Side-chain replacements in a minibinder against the toxin RelE

Our target is the addiction module toxin RelE, from the Patescibacteria group.

Target sequence: MYQLIFGENFWKIYQHECGRNRQLKQKVVKALKQLAVDPKQQGLKAHKVGTTKFGEKWSASITGDLRVIWDYSQEKGKILVLGLGGHSGGKKVYR

Starting binder sequence: MSEKRRARLLDLFEMYYEDYKEAQAINGGEGATNEAAYKMIKDLLSDKGYTDDEIREVGKEVQNR

In silico complex, binder last:
Amino acid sequence: MYQLIFGENFWKIYQHECGRNRQLKQKVVKALKQLAVDPKQQGLKAHKVGTTKFGEKWSASITGDLRVIWDYSQEKGKILVLGLGGHSGGKKVYR
Amino acid sequence: MSEKRRARLLDLFEMYYEDYKEAQAINGGEGATNEAAYKMIKDLLSDKGYTDDEIREVGKEVQNR
Repeated sequence: MYQLIFGENFWKIYQHECGRNRQLKQKVVKALKQLAVDPKQQGLKAHKVGTTKFGEKWSASITGDLRVIWDYSQEKGKILVLGLGGHSGGKKVYR
Repeated sequence: MSEKRRARLLDLFEMYYEDYKEAQAINGGEGATNEAAYKMIKDLLSDKGYTDDEIREVGKEVQNR
């Protein structure tokens, strides 16, 4: 199991992407729990992506449109959770 | 501050606080402190145009619950 370390801007991004959508927030929390257990589990569809802000990082699926951006920490047993975003989101986090 | 503005600020503050607590529970609550929560919430609310005094006033009310 991994401990999650949330990046400085993660909570701003979370509120921007989810707002008052409790159903979406529940899906994000579920994906984060799965990430902490095993980031490579098949349902997360883990793969590397290029990001404008962070460079090359990992992506894990939350919904068909929404992804969490993460990476392994230099500290063993920890995962950096950096951001959220989607293909059609108003914020261009990945491009 | 008007009653309507205060009610909206309180609503947002409570939502952000619950979101923070839920996410920190994934790690078993390690590193989750009221001070860290307030720092994050203050940043979020300041970006929406609330003043430090307004945020502090509402934050004291939430703590008393």

Every structure and binding outcome here is computed rather than measured.

The first candidate changes Asn27 to Tyr in the binder's first helix. Relative to the template, meaning the best design so far, this replacement greatly weakens the predicted association. Asn27 rests against the target's Gln3 and Leu4 and hydrogen-bonds to the Leu4 backbone. With tyrosine, the binder cannot be placed reliably, so we can only infer that the small amide suits this strand better than a ring.

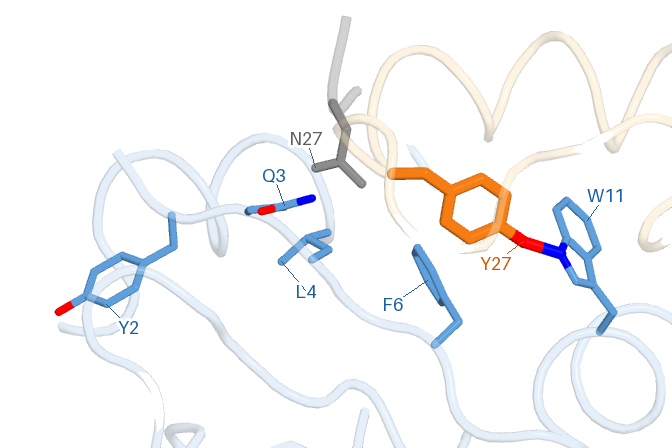
Asn27 to Tyr near target Gln3 and Leu4, with the old side chain gray, the new one orange and target residues blue. In every panel, a dashed line is a polar contact in that particular model; the text counts only contacts that most of the models share.

Swap in Leu44 to Arg, on the second helix, and we end up with a much weaker predicted binder. Leucine lies against the target's Lys12 and Gln15. The arginine's placement is uncertain, but a positive charge beside that lysine would plausibly be repelled.

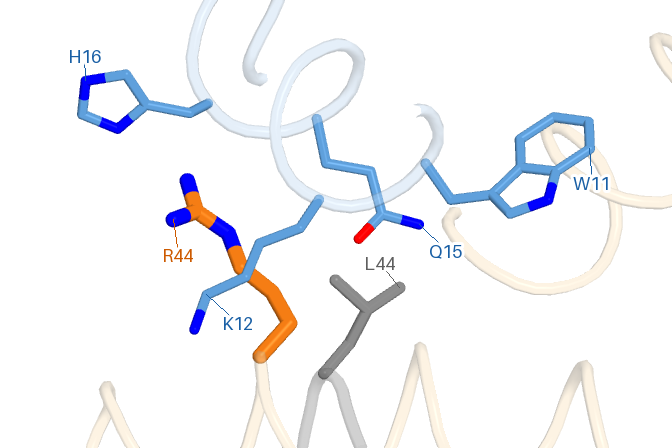
Leu44 to Arg, with target Trp11, Lys12, Gln15 and His16.

For Met15 to Tyr together with Ala23 to Leu, both in the first helix, the computed outcome against the template is a wash. Tyr15 keeps methionine's contact with target Arg20 and adds hydrogen bonds to Lys25 and the Gly19 backbone. Leu23 touches target Trp11, as alanine does, and also reaches Tyr14. The extra contacts bring no evident benefit, and neither replacement is kept.

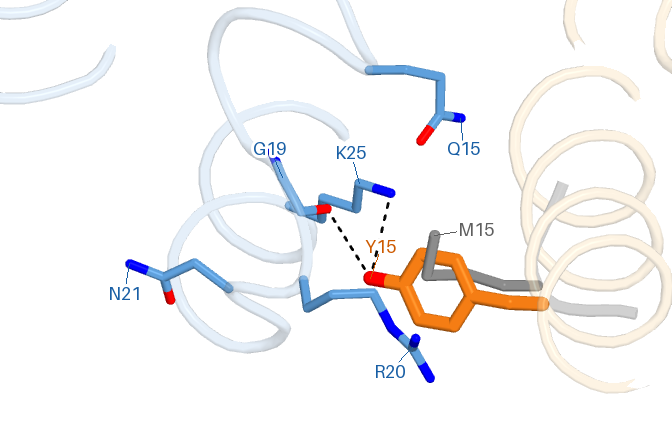
Met15 to Tyr, with target Gly19, Arg20 and Lys25.

Compared with the template, Ile26 to Leu weakens the modelled association. Isoleucine, late in the first helix, nestles against the target's Leu4, Leu32 and Lys33. Leucine is the same size but branches differently, so shape may matter, though we have no dependable structure to check.

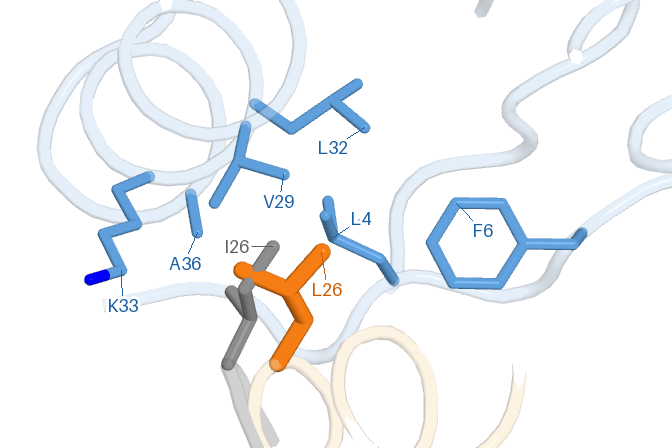
Ile26 to Leu among target Leu4, Leu32 and Lys33.

Change Tyr20 to Thr, in the first helix, and the binder comes out weaker in prediction. Tyrosine only grazes the target's Trp11, and threonine makes no lasting contact with the target. So small a difference does not readily explain the loss.

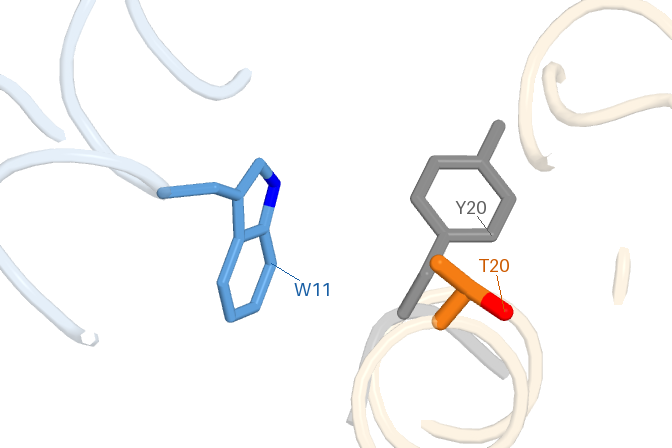
Tyr20 to Thr beside target Trp11.

The predicted outcome for Ile26 to Tyr, set against the template, is a large loss. Where isoleucine meets target Leu4, Leu32 and Lys33, tyrosine yields no trustworthy arrangement. Its polar hydroxyl may be poorly accommodated on this largely greasy patch.

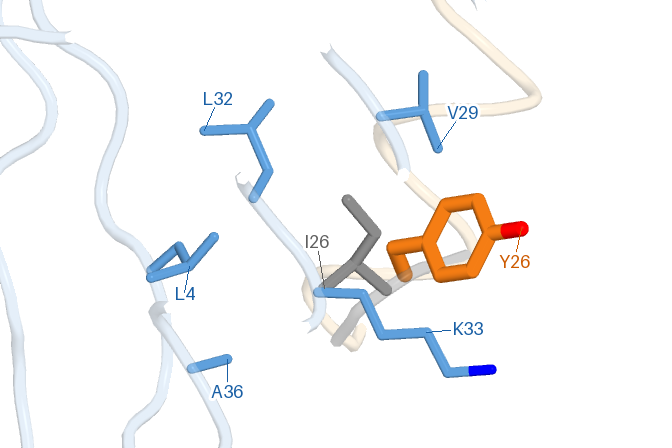
Ile26 to Tyr, with target Leu4, Leu32, Lys33 and Ala36.

Relative to the template, Gln24 to Met strengthens the predicted association. This first-helix glutamine only brushes the target's Phe6 and Trp11, whereas methionine settles onto Phe6. A flexible, nonpolar chain is probably the better partner for that ring. The binder's Glu22 also gains a salt bridge to target Arg22. This candidate becomes the template.

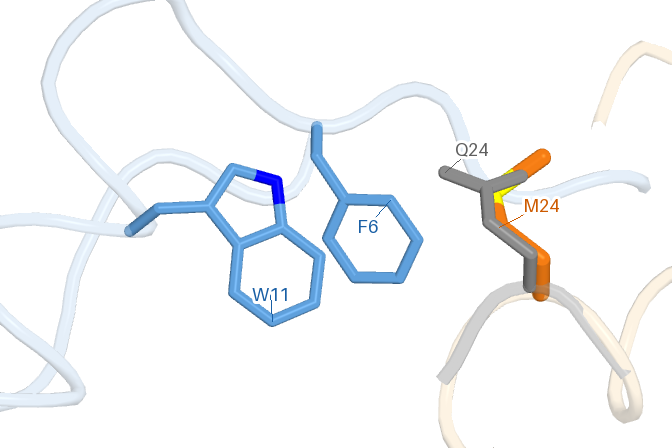
Gln24 to Met beside target Phe6 and Trp11.

Now put in Glu22 to Gln, on the same helix, and the binder is expected to be far weaker. Glutamine is similar in size but neutral, so the salt bridge to target Arg22 disappears, leaving a faint touch on Val29. The binder's Tyr20 also loses its packing against target Trp11. The charge seems to be what counts.

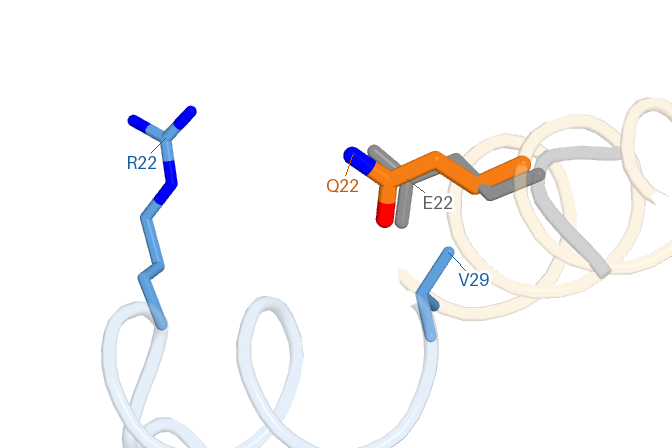
Glu22 to Gln, with target Arg22 and Val29.

For Met40 to Val with Asp43 to Ser, both in the second helix, the computed outcome against the template is a gain. Valine sits on target Trp11, as methionine does. Serine gives up aspartate's salt bridge to target Lys12 and hardly reaches it, while the binder's Ala23 loses contact with target Phe6. These contacts do not explain the gain, and we cannot credit either replacement alone. Both go into the template.

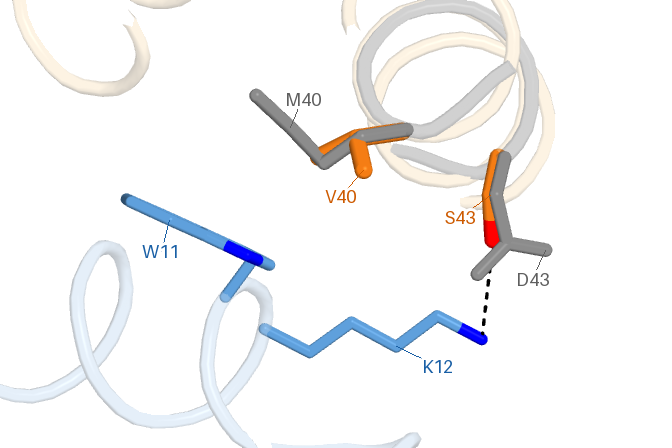
Met40 to Val and Asp43 to Ser, with target Trp11 and Lys12.

Against that template, Asp11 to Glu plus Tyr16 to Trp sharply weakens the modelled association. In the binder's first helix, Asp11 forms a salt bridge with target Arg20, and Tyr16 leans on target Gln15. Both replacements add bulk and might spoil the fit, but the resulting complex is uncertain and we cannot separate their effects.

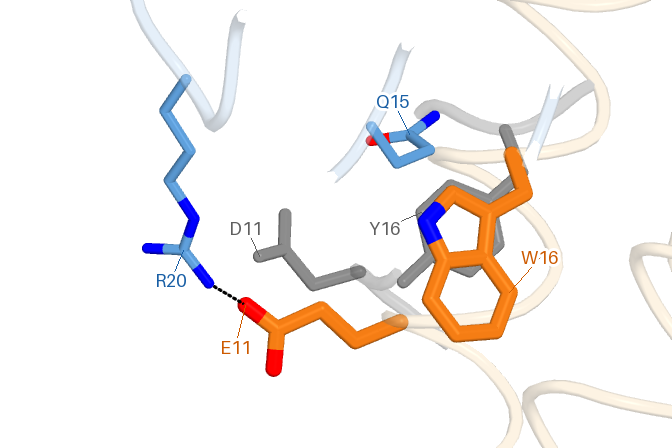
Tyr16 to Trp and Asp11 to Glu, with target Gln15 and Arg20.

Swap in Ala23 to Ile and we get a stronger predicted binder. From its place on the first helix, alanine reaches only the target's Trp11. Isoleucine touches Phe6, Phe10, Trp11, Tyr14 and Leu32, apparently filling a hydrophobic hollow. Leucine brought no gain here earlier, but it came with another replacement on an older template, so that comparison is loose. We carry Ile23 forward.

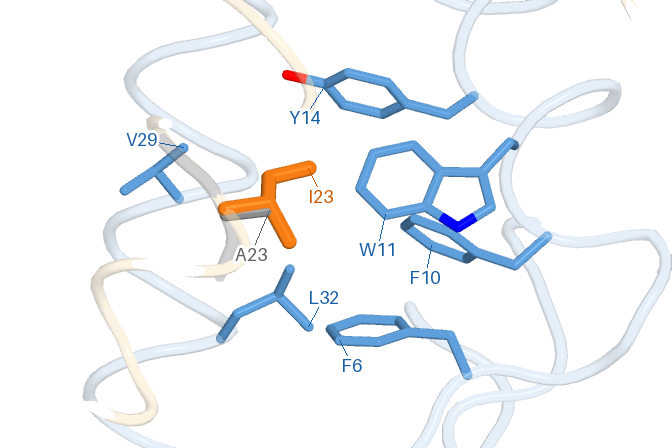
Ala23 to Ile among target Phe6, Phe10, Trp11, Tyr14 and Leu32.

The predicted result of Asn27 to Phe with Leu44 to Met, taking the template as reference, is a loss. Phenylalanine lies against target Leu4, Phe6, Leu32 and Lys33 but cannot make asparagine's hydrogen bond to the Leu4 backbone. Methionine keeps leucine's current partners, target Trp11, Lys12 and Gln15. Meanwhile, the binder's Ile23 loses touch with target Phe10 and Leu32. Suspicion falls on the ring at position 27, although this pair cannot prove it.

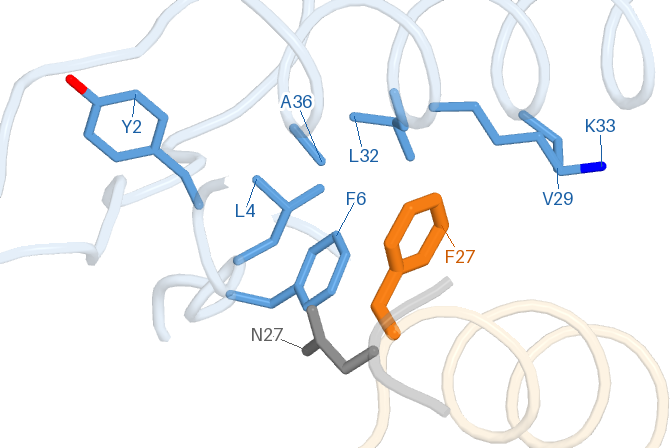
Asn27 to Phe, with target Leu4, Phe6, Leu32 and Lys33.

Relative to the template, Leu44 to Lys greatly weakens the computed association. Leucine's packing against target Trp11, Lys12 and Gln15 gives way to glancing contacts with Lys12, Gln15 and His16. The binder's Ile23 again loses target Phe10 and Leu32. As with arginine, a positive charge seems unwelcome here.

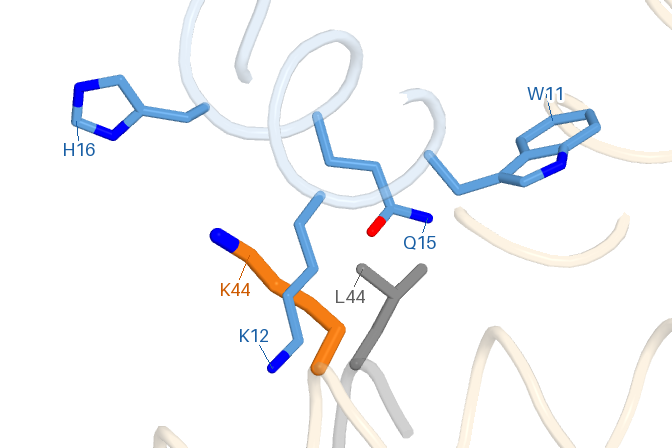
Leu44 to Lys, with target Trp11, Lys12, Gln15 and His16.

Make it Leu44 to Glu, and the binder ends up weaker than the template in prediction. Glutamate retains contact with target Trp11 and Lys12 and hydrogen-bonds to the Lys12 backbone, but lets go of Gln15. The binder's Ile23 also loses target Phe10. A negative charge appears less costly than a positive one, yet the site seems to prefer a nonpolar side chain.

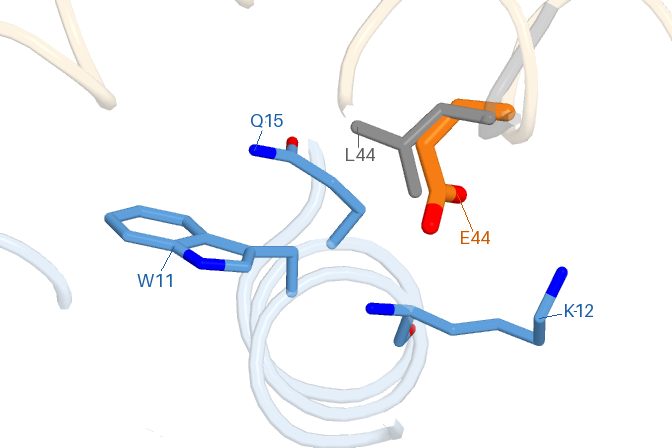
Leu44 to Glu beside target Trp11, Lys12 and Gln15.

The modelled outcome for Leu44 to Val, compared with the template, is a wash. Valine covers the same target residues, Trp11, Lys12 and Gln15, and the binder's Asp47 gains packing against that lysine. A smaller hydrophobic side chain apparently suffices, but the template keeps leucine.

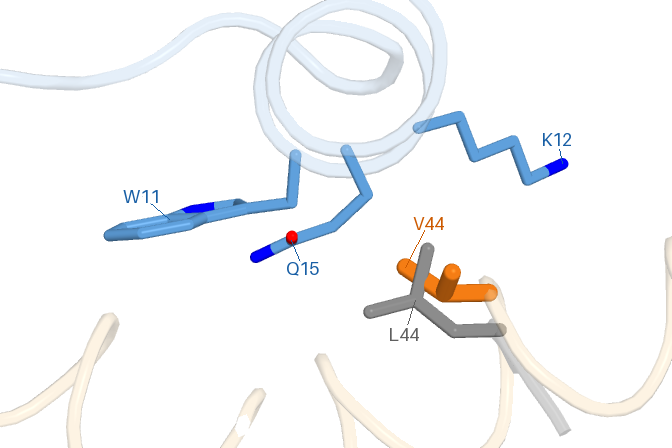
Leu44 to Val beside target Trp11, Lys12 and Gln15.

Relative to the template, Ile26 to Trp leaves the predicted association about the same. Isoleucine here touches target Leu32 and Lys33, and tryptophan adds Leu4 and Ala36. The binder's Ile23 trades target Phe10 for Val29, and its Asn27 loses target Gln3, so gains and losses may cancel. Bulk alone therefore seems unlikely to explain the earlier tyrosine result, though the template has since changed. Isoleucine stays.

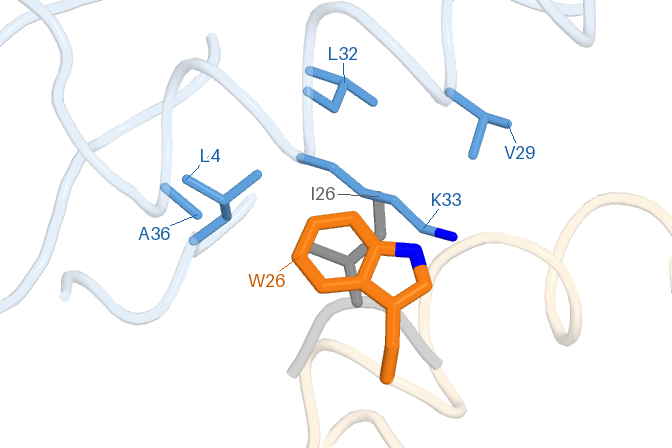
Ile26 to Trp, with target Leu4, Leu32, Lys33 and Ala36.

The best design overall carries Ala23 to Ile, Gln24 to Met, Met40 to Val and Asp43 to Ser. It is predicted to bind far better than the starting design, with a confidently modelled interface.

Its sequence is: MSEKRRARLLDLFEMYYEDYKEIMAINGGEGATNEAAYKVIKSLLSDKGYTDDEIREVGKEVQNR

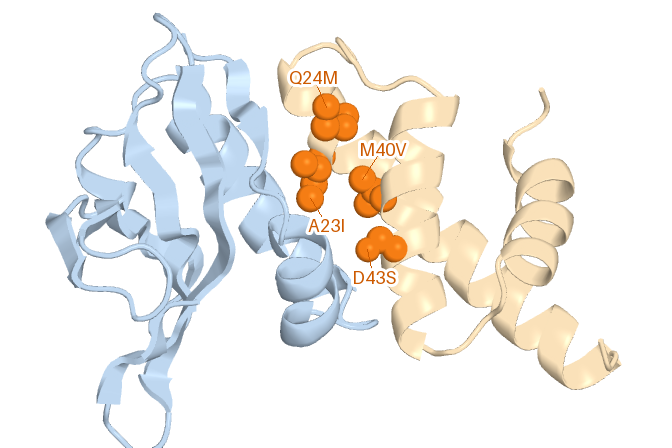
The whole final complex, with the target pale blue, the binder pale orange and side chains that differ from the start as orange spheres.

So what does this target want? The predictions favor a hydrophobic center on the binder. Ile23 fits among the target's aromatic rings, Met24 lies on its Phe6, and Ile26 meets its Leu32 and Lys33. The binder's Tyr20, Val40 and Leu44 gather around target Trp11, with Val40 supported only as a pair with Ser43.

Around that center, the predictions favor acidic binder residues facing the target's positive charges: Asp11 to Arg20, Asp19 to Arg22 and Lys25, Glu22 to Arg22, and Asp47 to Lys12. Of these, only Glu22 is tested alone, and the dispensable Asp43 cautions us against valuing every salt bridge equally. At binder position 27, they favor a small amide that can hydrogen-bond to the target's backbone.

They disfavor neutralizing the binder's Glu22, shrinking Tyr20 to threonine, enlarging Asp11 and Tyr16 together, or putting an aromatic ring at position 27. Position 26 tolerates tryptophan but fares poorly with leucine or tyrosine. At position 44, the predictions favor leucine or valine and penalize a charge, above all a positive one.